Q: What is the target, and where does the binder sit?

A: It is a bacterial protein containing a phosphotyrosine protein phosphatase I domain. The site spans short helical stretches and neighboring loops, which a 94-residue minibinder meets with its first two helices.

Q: The target sequence is: MKVLFVCKANVGRSQVAQVRFEQLSNHESYCAGIGVAEQVAQRPSSKLKDIPNLRAVEYVKTKLGVDLSERDRRQLTPGMIDDMDLAIIIHDKAEWPDYLKEDGKVVFWDIPDTPGMDDEAAGKLWDQVQLRVKELVQEIG

The starting binder is: NKELSEEEKEEDEELEQFFEIMKDYAEEKLQEIEKSKDIEELRKKVKKAKNVFSLFFENVVKNFKNLDKIEEFKEEMKELFLKKIEIYRKKKKQ

Predicted structure:
Amino acid sequence: MKVLFVCKANVGRSQVAQVRFEQLSNHESYCAGIGVAEQVAQRPSSKLKDIPNLRAVEYVKTKLGVDLSERDRRQLTPGMIDDMDLAIIIHDKAEWPDYLKEDGKVVFWDIPDTPGMDDEAAGKLWDQVQLRVKELVQEIG
Amino acid sequence: NKELSEEEKEEDEELEQFFEIMKDYAEEKLQEIEKSKDIEELRKKVKKAKNVFSLFFENVVKNFKNLDKIEEFKEEMKELFLKKIEIYRKKKKQ
């Protein structure tokens, strides 16, 4: 299967999800963000290492043993969803672009973003992302 | 001077990565523009995209030296949107 993980900035939730999914399965996975282009317009940066406050990179390195610092971000497009078997949207439905609708392919995970949280609270949310990924891998085989 | 050339190549490669993100944004917005119900809705969508691109170019010129490359990309995006608007107008005349 081809599975797309989507959050807002493509730094935290979707990156954590993709890394864990790749560790637990042989399925193909990708990630993107709903608001990456708007953030790049405000502050040009494409790699995770160039983004201030790299808590997700440190979390993945310490918890999962993977270095995300050289990874690129991707802006979500409708074509990316068309190419996938499953698209997991880990971001508030109120902020979904018009082409995202829950259906058999597009699935919502209600796990909030981490801005304004301390490191312990942020880590617990990313732990929740990992748990949902483990459950997903068990469901699809 | 090869060291200066290599630094310029690395900067251009970073700039191209930003352009790829902005191209994806453009393709997303052009698909939304195509589905506009009328010219008023189209104008609103175009203005939103234009504001995001304007902010991008304003910030990129502050941080990057290759202004010719930036201007070339700006013209490419401008042409892409103008072409989509023209296609839309032809459809509305039907």
């Amino acid at each position: 299967m081809k599975v797309l993980f989507v959050c807002k900035a493509n730094v935290g939730r979707s990156q954590v999800a993709q890394v864990r999914f790749e560790q637990l399965s042989n399925h193909e996975s990708y990630c993107a963000g709903i608001g990456v282009a708007e953030q790049v317009a405000q502050r040009p940066s494409s790699k995770l290492k160039d983004i201030p406050n790299l808590r997700a990179v440190e979390y993945v390195k310490t918890k999962l043993g993977v270095d995300l610092s050289e990874r690129d971000r991707r802006q979500l497009t409708p074509g990316m969803i068309d190419d996938m078997d499953l698209a997991i949207i880990i971001h508030d439905k109120a902020e979904w672009p018009d082409y995202l609708k829950e259906d058999g392919k597009v699935v919502f995970w209600d796990i909030p973003d981490t801005p304004g949280m301390d490191d312990e609270a942020a880590g617990k949310l990313w732990d929740q992302v990992q748990l949902r990924v483990k459950e997903l891998v068990q469901e699809i085989g | 001077n090869k060291e200066l050339s290599e630094e310029e190549k690395e900067e251009d490669e970073e700039l191209e990565q930003f352009f790829e993100i902005m191209k994806d944004y453009a393709e997303e917005k052009l698909q939304e523009i195509e589905k506009s119900k009328d010219i008023e809705e189209l104008r609103k969508k175009v203005k939103k995209a234009k504001n995001v691109f304007s902010l991008f170019f304003e910030n990129v010129v502050k941080n990057f030296k290759n202004l010719d490359k930036i201007e070339e990309f700006k013209e490419e995006m401008k042409e892409l949107f103008l072409k989509k608007i023209e296609i839309y107008r032809k459809k509305k005349k039907q």

How do they fit together?

A: All structures and outcomes here are computed by a structure prediction model, not measured, so real binding may differ. The binder's first helix lays Ile21 against target Val36, Ala37, Val40 and Ser46, then continues past target Gln75, Thr77 and Pro78. Its second helix covers target Ala41, Gln42 and Pro44. Each variant is built on the best design so far, called the template.

Q: What does Phe18→Ala do in the binder's first helix?

A: It is predicted to boost binding, and this variant becomes the template. Phe18 rests against target Val40, Pro44, Ser45 and Ser46, whereas alanine only grazes Val40. Binder Val52 also loses touch with target Glu38. Lost contacts do not explain a gain, though removing the ring may let the helix settle more comfortably.

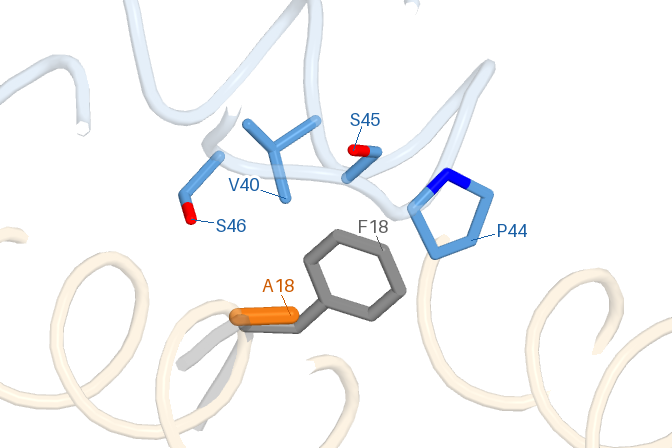
Phe18→Ala beside target Val40, Pro44, Ser45 and Ser46, with the old side chain gray, the new one orange and target residues blue. Throughout, dashed lines are the polar contacts of just the one model drawn; only those that persist from model to model count as bonds in the text.

Q: And Glu28→Tyr, farther along that helix?

A: Predicted affinity decreases sharply, so the template stays. Glu28 hydrogen bonds to target Gln75 and Tyr99; tyrosine lies against them, and against Thr77 and Pro78, without those bonds. Elsewhere, binder Leu55 and Phe56 lose some packing, while binder Glu32 and Glu41 approach the like-charged target Asp98, which gains a salt bridge to binder Lys45. The bulky ring may shift the whole binder.

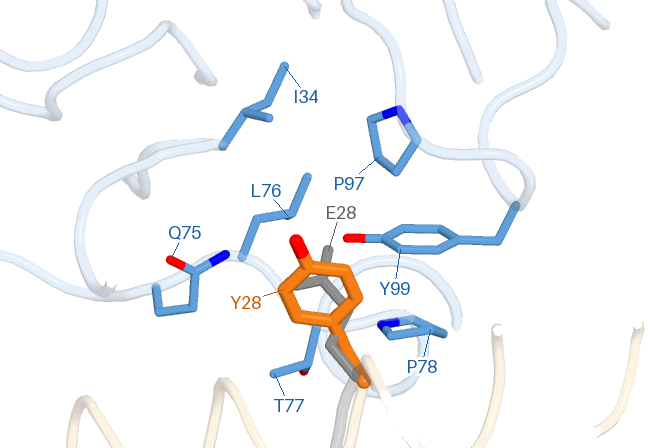
Glu28→Tyr among target Gln75, Thr77, Pro78 and Tyr99.

Q: What about Glu28→Ser, Lys35→Leu, Lys69→Leu and Lys93→Ser together?

A: The predicted effect is positive, and all four carry forward in the new template. Ser28 keeps the hydrogen bond to target Tyr99 but gives up Gln75. On the same helix, Leu35 packs against target Asp98 and Tyr99, where lysine has no lasting contact. Binder Glu27 gains target Pro78 and a hydrogen bond to the Gly79 backbone, and binder Gln31 reaches Tyr99. Positions 69 and 93, in the third helix, stay off the interface. A small residue and a nearby hydrophobic one plausibly fit better around Tyr99, but no single mutation can take the credit.

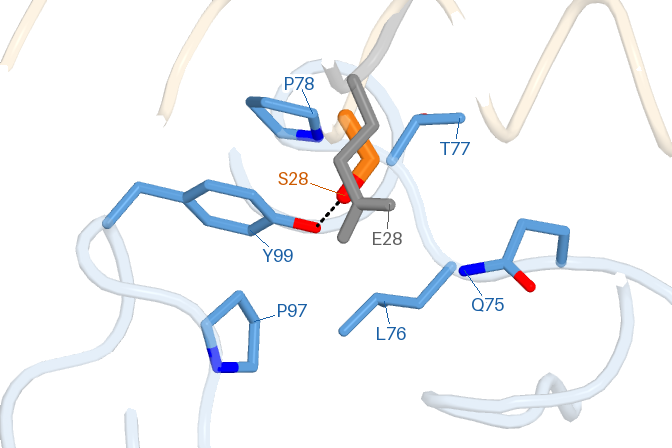
Glu28→Ser with target Gln75, Pro78 and Tyr99.

Q: How do Met22→Gly, Asp24→Tyr, Leu55→Phe and Phe64→Tyr fare?

A: Computed binding goes down steeply, and none is kept. In the template, Met22 touches target Ala37, Asp24 meets Gln75 and Thr77, Leu55 covers Ala41 and Gln42, and the loop residue Phe64 brushes Pro44. The variant cannot be placed reliably, so its contacts are unknown. Glycine may weaken the first helix while the new rings crowd the interface.

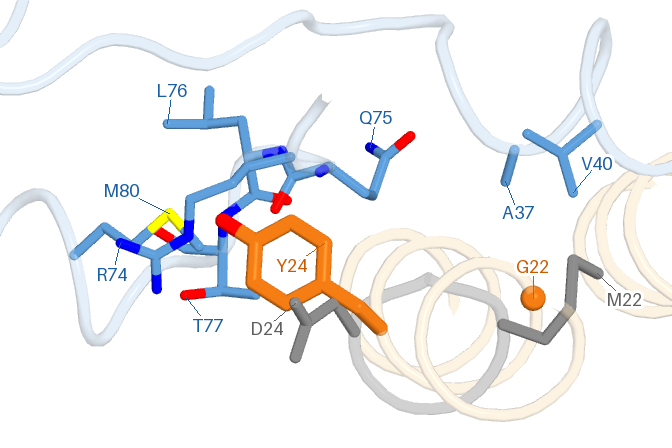
Asp24→Tyr and Met22→Gly, overlaid on the template's pose, near target Ala37, Gln75 and Thr77.

Q: What follows from Tyr25→Arg, Glu27→Asp, Ser28→Ala and Leu35→Ile?

A: This set is predicted to diminish binding greatly and is dropped. The original first-helix residues reach from target Ala37 past Thr77, Pro78 and Gly79 to Asp98 and Tyr99. No dependable arrangement emerges for their replacements. A charge beside nonpolar Ala37, or a shorter reach toward Gly79, could contribute.

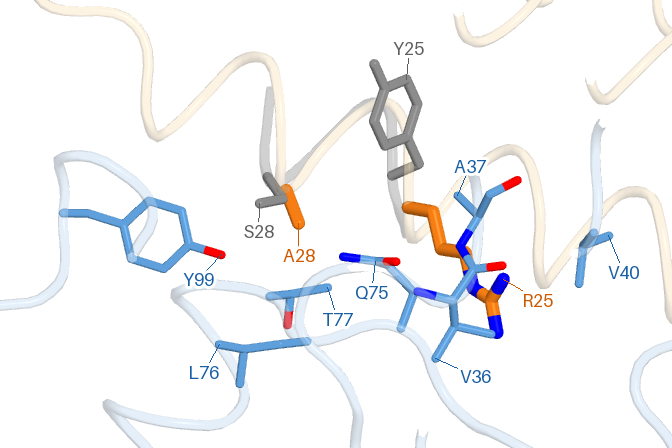
Tyr25→Arg and Ser28→Ala, overlaid on the template's pose, near target Ala37, Gln75 and Tyr99.

Q: And Lys45→Leu alone, in the second helix?

A: Predicted affinity is about the same, and the template keeps lysine. Its salt bridge to target Asp98 disappears, leucine finds no steady partner, and binder Glu32 also loses its contacts with Asp98. The bridge seems dispensable, perhaps because separating those acidic residues offsets the loss.

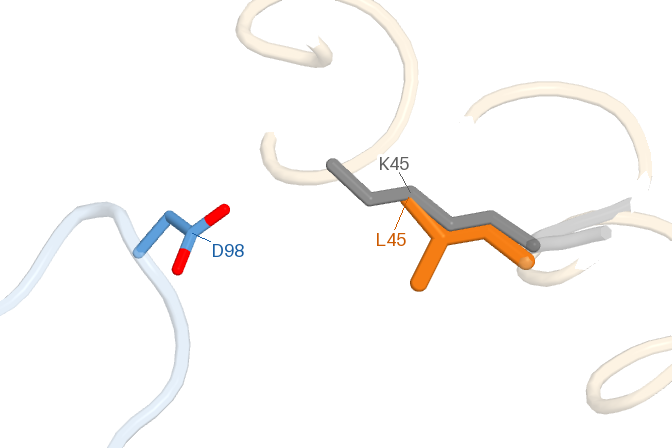
Lys45→Leu with target Asp98.

Q: What happens with Glu32→Phe, Glu41→His, Leu55→Pro and Phe56→Ile?

A: The predicted effect is strongly negative, leaving the template unchanged. There, Glu32 lies along target Pro97, Asp98 and Tyr99 and hydrogen bonds to the Asp98 backbone. Binder Glu41 sits near Asp98, while Leu55 and Phe56 together cover target Val40, Ala41 and Gln42. The variant's placement is uncertain. Proline could disrupt the second helix, although its effect is not isolated.

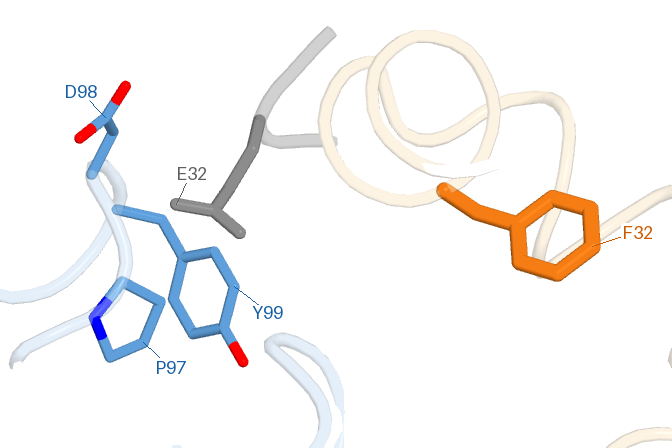
Glu32→Phe, overlaid on the template's pose, beside target Pro97, Asp98 and Tyr99.

Q: How about Asp24→Thr, Glu32→Asp, Leu35→Ile and Phe64→Trp?

A: Predicted affinity decreases by a wide margin, so these are set aside. Thr24 still meets target Gln75 and Thr77. Asp32 hydrogen bonds to the backbone of target Asp98 and Tyr99 but lacks glutamate's packing, Ile35 loses Tyr99, and Trp64 makes no stable contact. Binder Glu27 also lets go of target Thr77, Pro78 and Gly79. Shorter or beta-branched side chains may cover this surface less well, and they generally favor helices less.

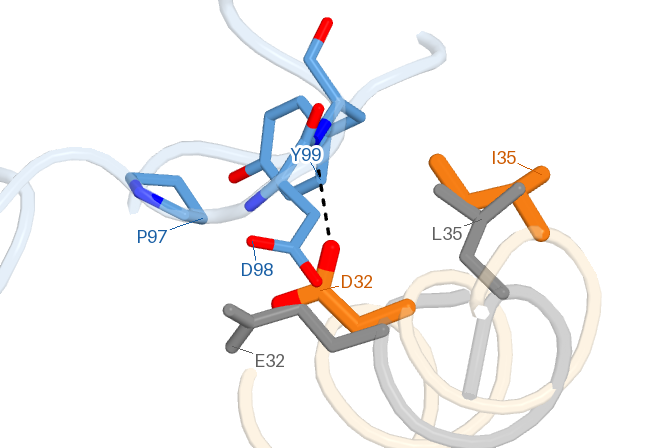
Glu32→Asp and Leu35→Ile beside target Pro97, Asp98 and Tyr99.

Q: What do Asp24→Lys, Ser28→Gly, Glu32→Leu and Asn59→Asp do?

A: They are predicted to diminish binding substantially, and the template stands. Its Asp24 touches target Gln75 and Thr77, while Ser28 hydrogen bonds to Tyr99, Glu32 to the Asp98 backbone, and second-helix Asn59 to the backbone of Ala41 and Gln42. The new contacts cannot be read with confidence, but altering polar anchors on both helices may be too disruptive.

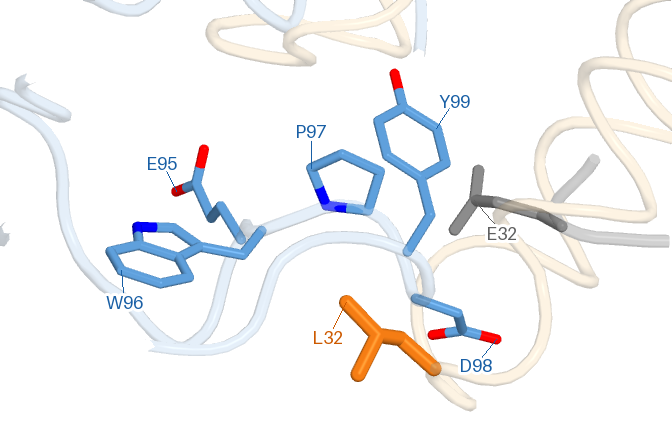
Glu32→Leu, overlaid on the template's pose, near target Pro97, Asp98 and Tyr99.

Q: And Ala18→Asn, Ile21→Leu, Asp24→Tyr and Tyr25→Leu?

A: Computed binding goes far down, and nothing carries forward. These first-helix positions face target Val36, Ala37, Val40, Ser46, Gln75 and Thr77 in the template, but the variant has no trustworthy docking. Reshaping so much of one face may spoil its fit, even with position 21 still hydrophobic.

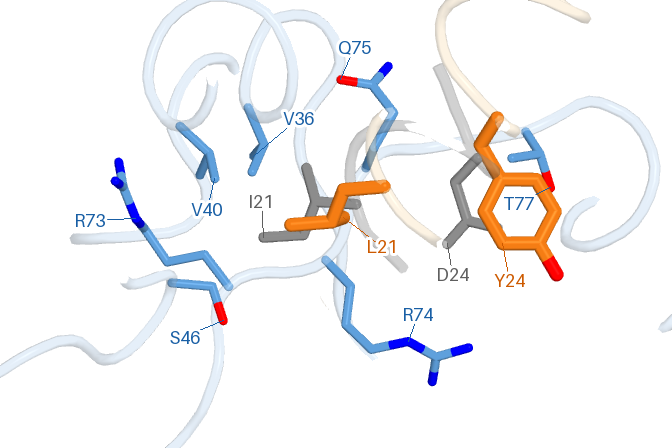
Ile21→Leu and Asp24→Tyr with target Val36, Val40, Ser46, Gln75 and Thr77.

Q: What does Leu55→Phe do by itself?

A: Its predicted effect is negative, so leucine stays. Both side chains rest on target Ala41 and Gln42, so the contacts leave the decline unexplained. A rigid ring may simply fit less well against this target helix.

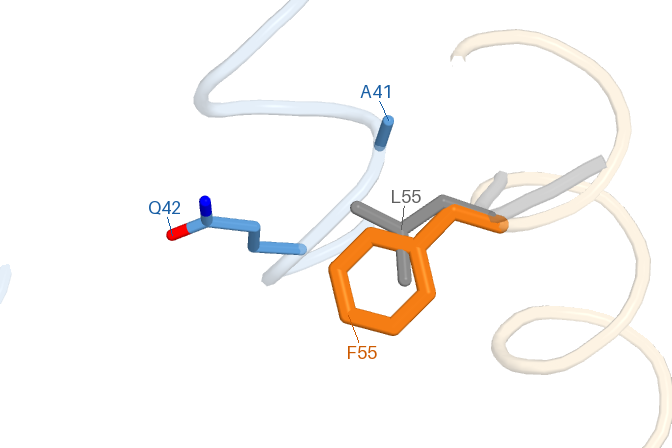
Leu55→Phe against target Ala41 and Gln42.

Q: And Ser28→Ala by itself?

A: Computed binding holds roughly level, and the template retains serine. Alanine still touches target Tyr99 without the hydrogen bond. Binder Glu27 loses target Pro78 and Gly79, and binder Glu32 stops packing against Asp98. Small size may matter more here than the hydroxyl, and this mutation alone does not account for the drop in the earlier set containing it.

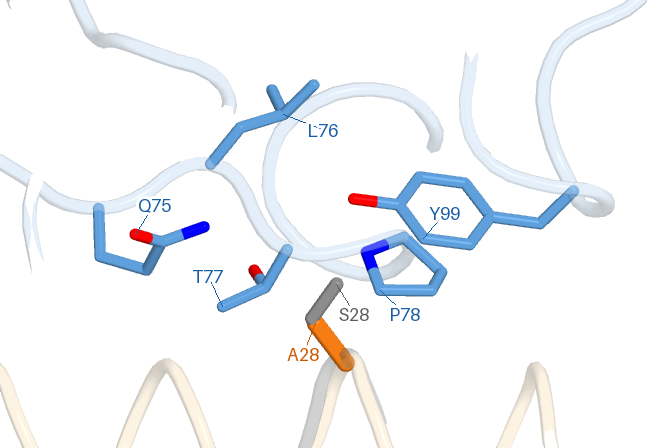
Ser28→Ala near target Gln75, Pro78 and Tyr99.

Q: What about Gln31→Tyr, in the first helix?

A: The predicted effect is essentially neutral, and it is not adopted. Either residue lies against target Pro78 and Tyr99, although with tyrosine, binder Glu27 parts from Pro78 and Gly79. There seems to be room for a ring, but no net benefit.

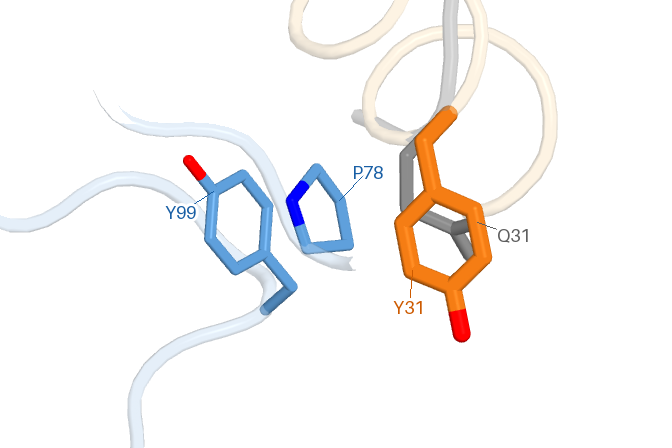
Gln31→Tyr beside target Pro78 and Tyr99.

Q: How does a variant with Tyr25→Leu, Ser28→Leu, Glu32→Leu and Glu41→Lys compare?

A: Predicted affinity decreases drastically, and the template is retained. The leucines replace the ring on target Ala37 and the side chains that hydrogen bond to target Tyr99 and Asp98. Lys41 could in principle attract Asp98, but no convincing complex forms. Added hydrophobicity apparently cannot replace the original fit.

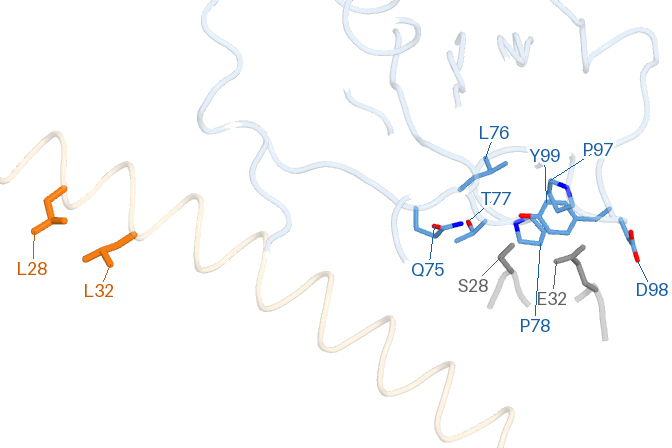
Glu32→Leu and Ser28→Leu, overlaid on the template's pose, near target Pro78, Asp98 and Tyr99.

Q: And Tyr25→Ser, Ser28→Tyr, Glu32→Leu and Glu41→Asn?

A: The predicted effect is again strongly negative, and the set is discarded. The same template contacts with target Ala37, Asp98 and Tyr99 are at stake, and the binder's position is unresolved. Tyr28 is a plausible contributor, given its effect alone on an earlier template, but the other mutations may share the blame.

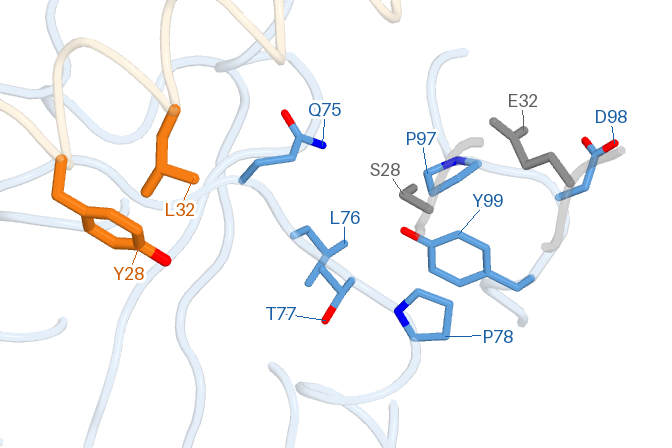
Glu32→Leu and Ser28→Tyr, overlaid on the template's pose, near target Gln75, Asp98 and Tyr99.

Q: What does Met22→Phe do in the first helix?

A: Predicted affinity hardly changes, so methionine remains. It touches target Ala37, whereas phenylalanine also reaches Val40 and Ala41, and binder Tyr25 gains target Gln75. Broader contact need not mean stronger predicted binding.

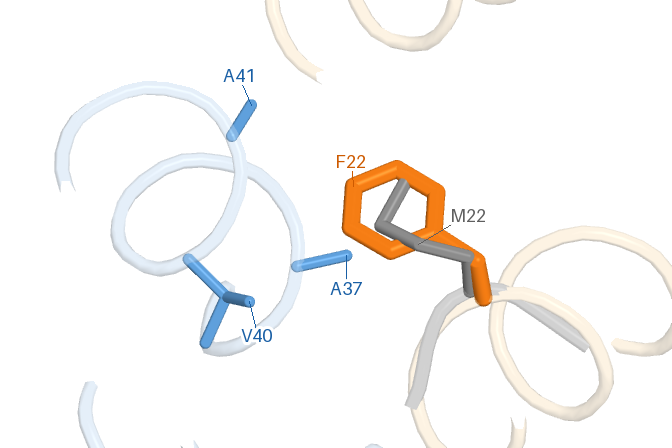
Met22→Phe against target Ala37, Val40 and Ala41.

Q: Which design is best overall?

A: It is the template carrying Phe18→Ala, Glu28→Ser, Lys35→Leu, Lys69→Leu and Lys93→Ser. Its predicted binding is far better than the starting binder's, and its interface is modelled with confidence.

Its sequence is: NKELSEEEKEEDEELEQAFEIMKDYAESKLQEIELSKDIEELRKKVKKAKNVFSLFFENVVKNFKNLDLIEEFKEEMKELFLKKIEIYRKKKSQ

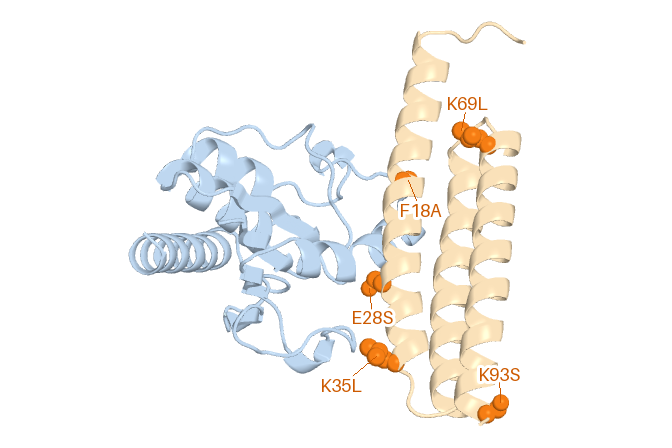
The whole final complex, with the target pale blue, the binder pale orange and side chains that differ from the start as orange spheres.

Q: What does this target want from a binder?

A: The predictions favor hydrophobic cover from target Val36 to Pro44, supplied by binder Ile21, Met22, Tyr25, Val52, Leu55, Phe56 and Val60, with Asn59 hydrogen bonding to the backbone. Binder position 18 does better with alanine than phenylalanine.

Around target Pro78, Asp98 and Tyr99, they favor serine or alanine at binder position 28, alongside Leu35 and the long, backbone-bonding Glu27 and Glu32, though support for those three comes only from combined mutations. Rings are tolerated at binder positions 22 and 31, and the Lys45 salt bridge appears optional. The predictions argue against tyrosine at 28, phenylalanine at 55, and sets that replace several established contacts at once, including those that put glycine or proline into the interface helices.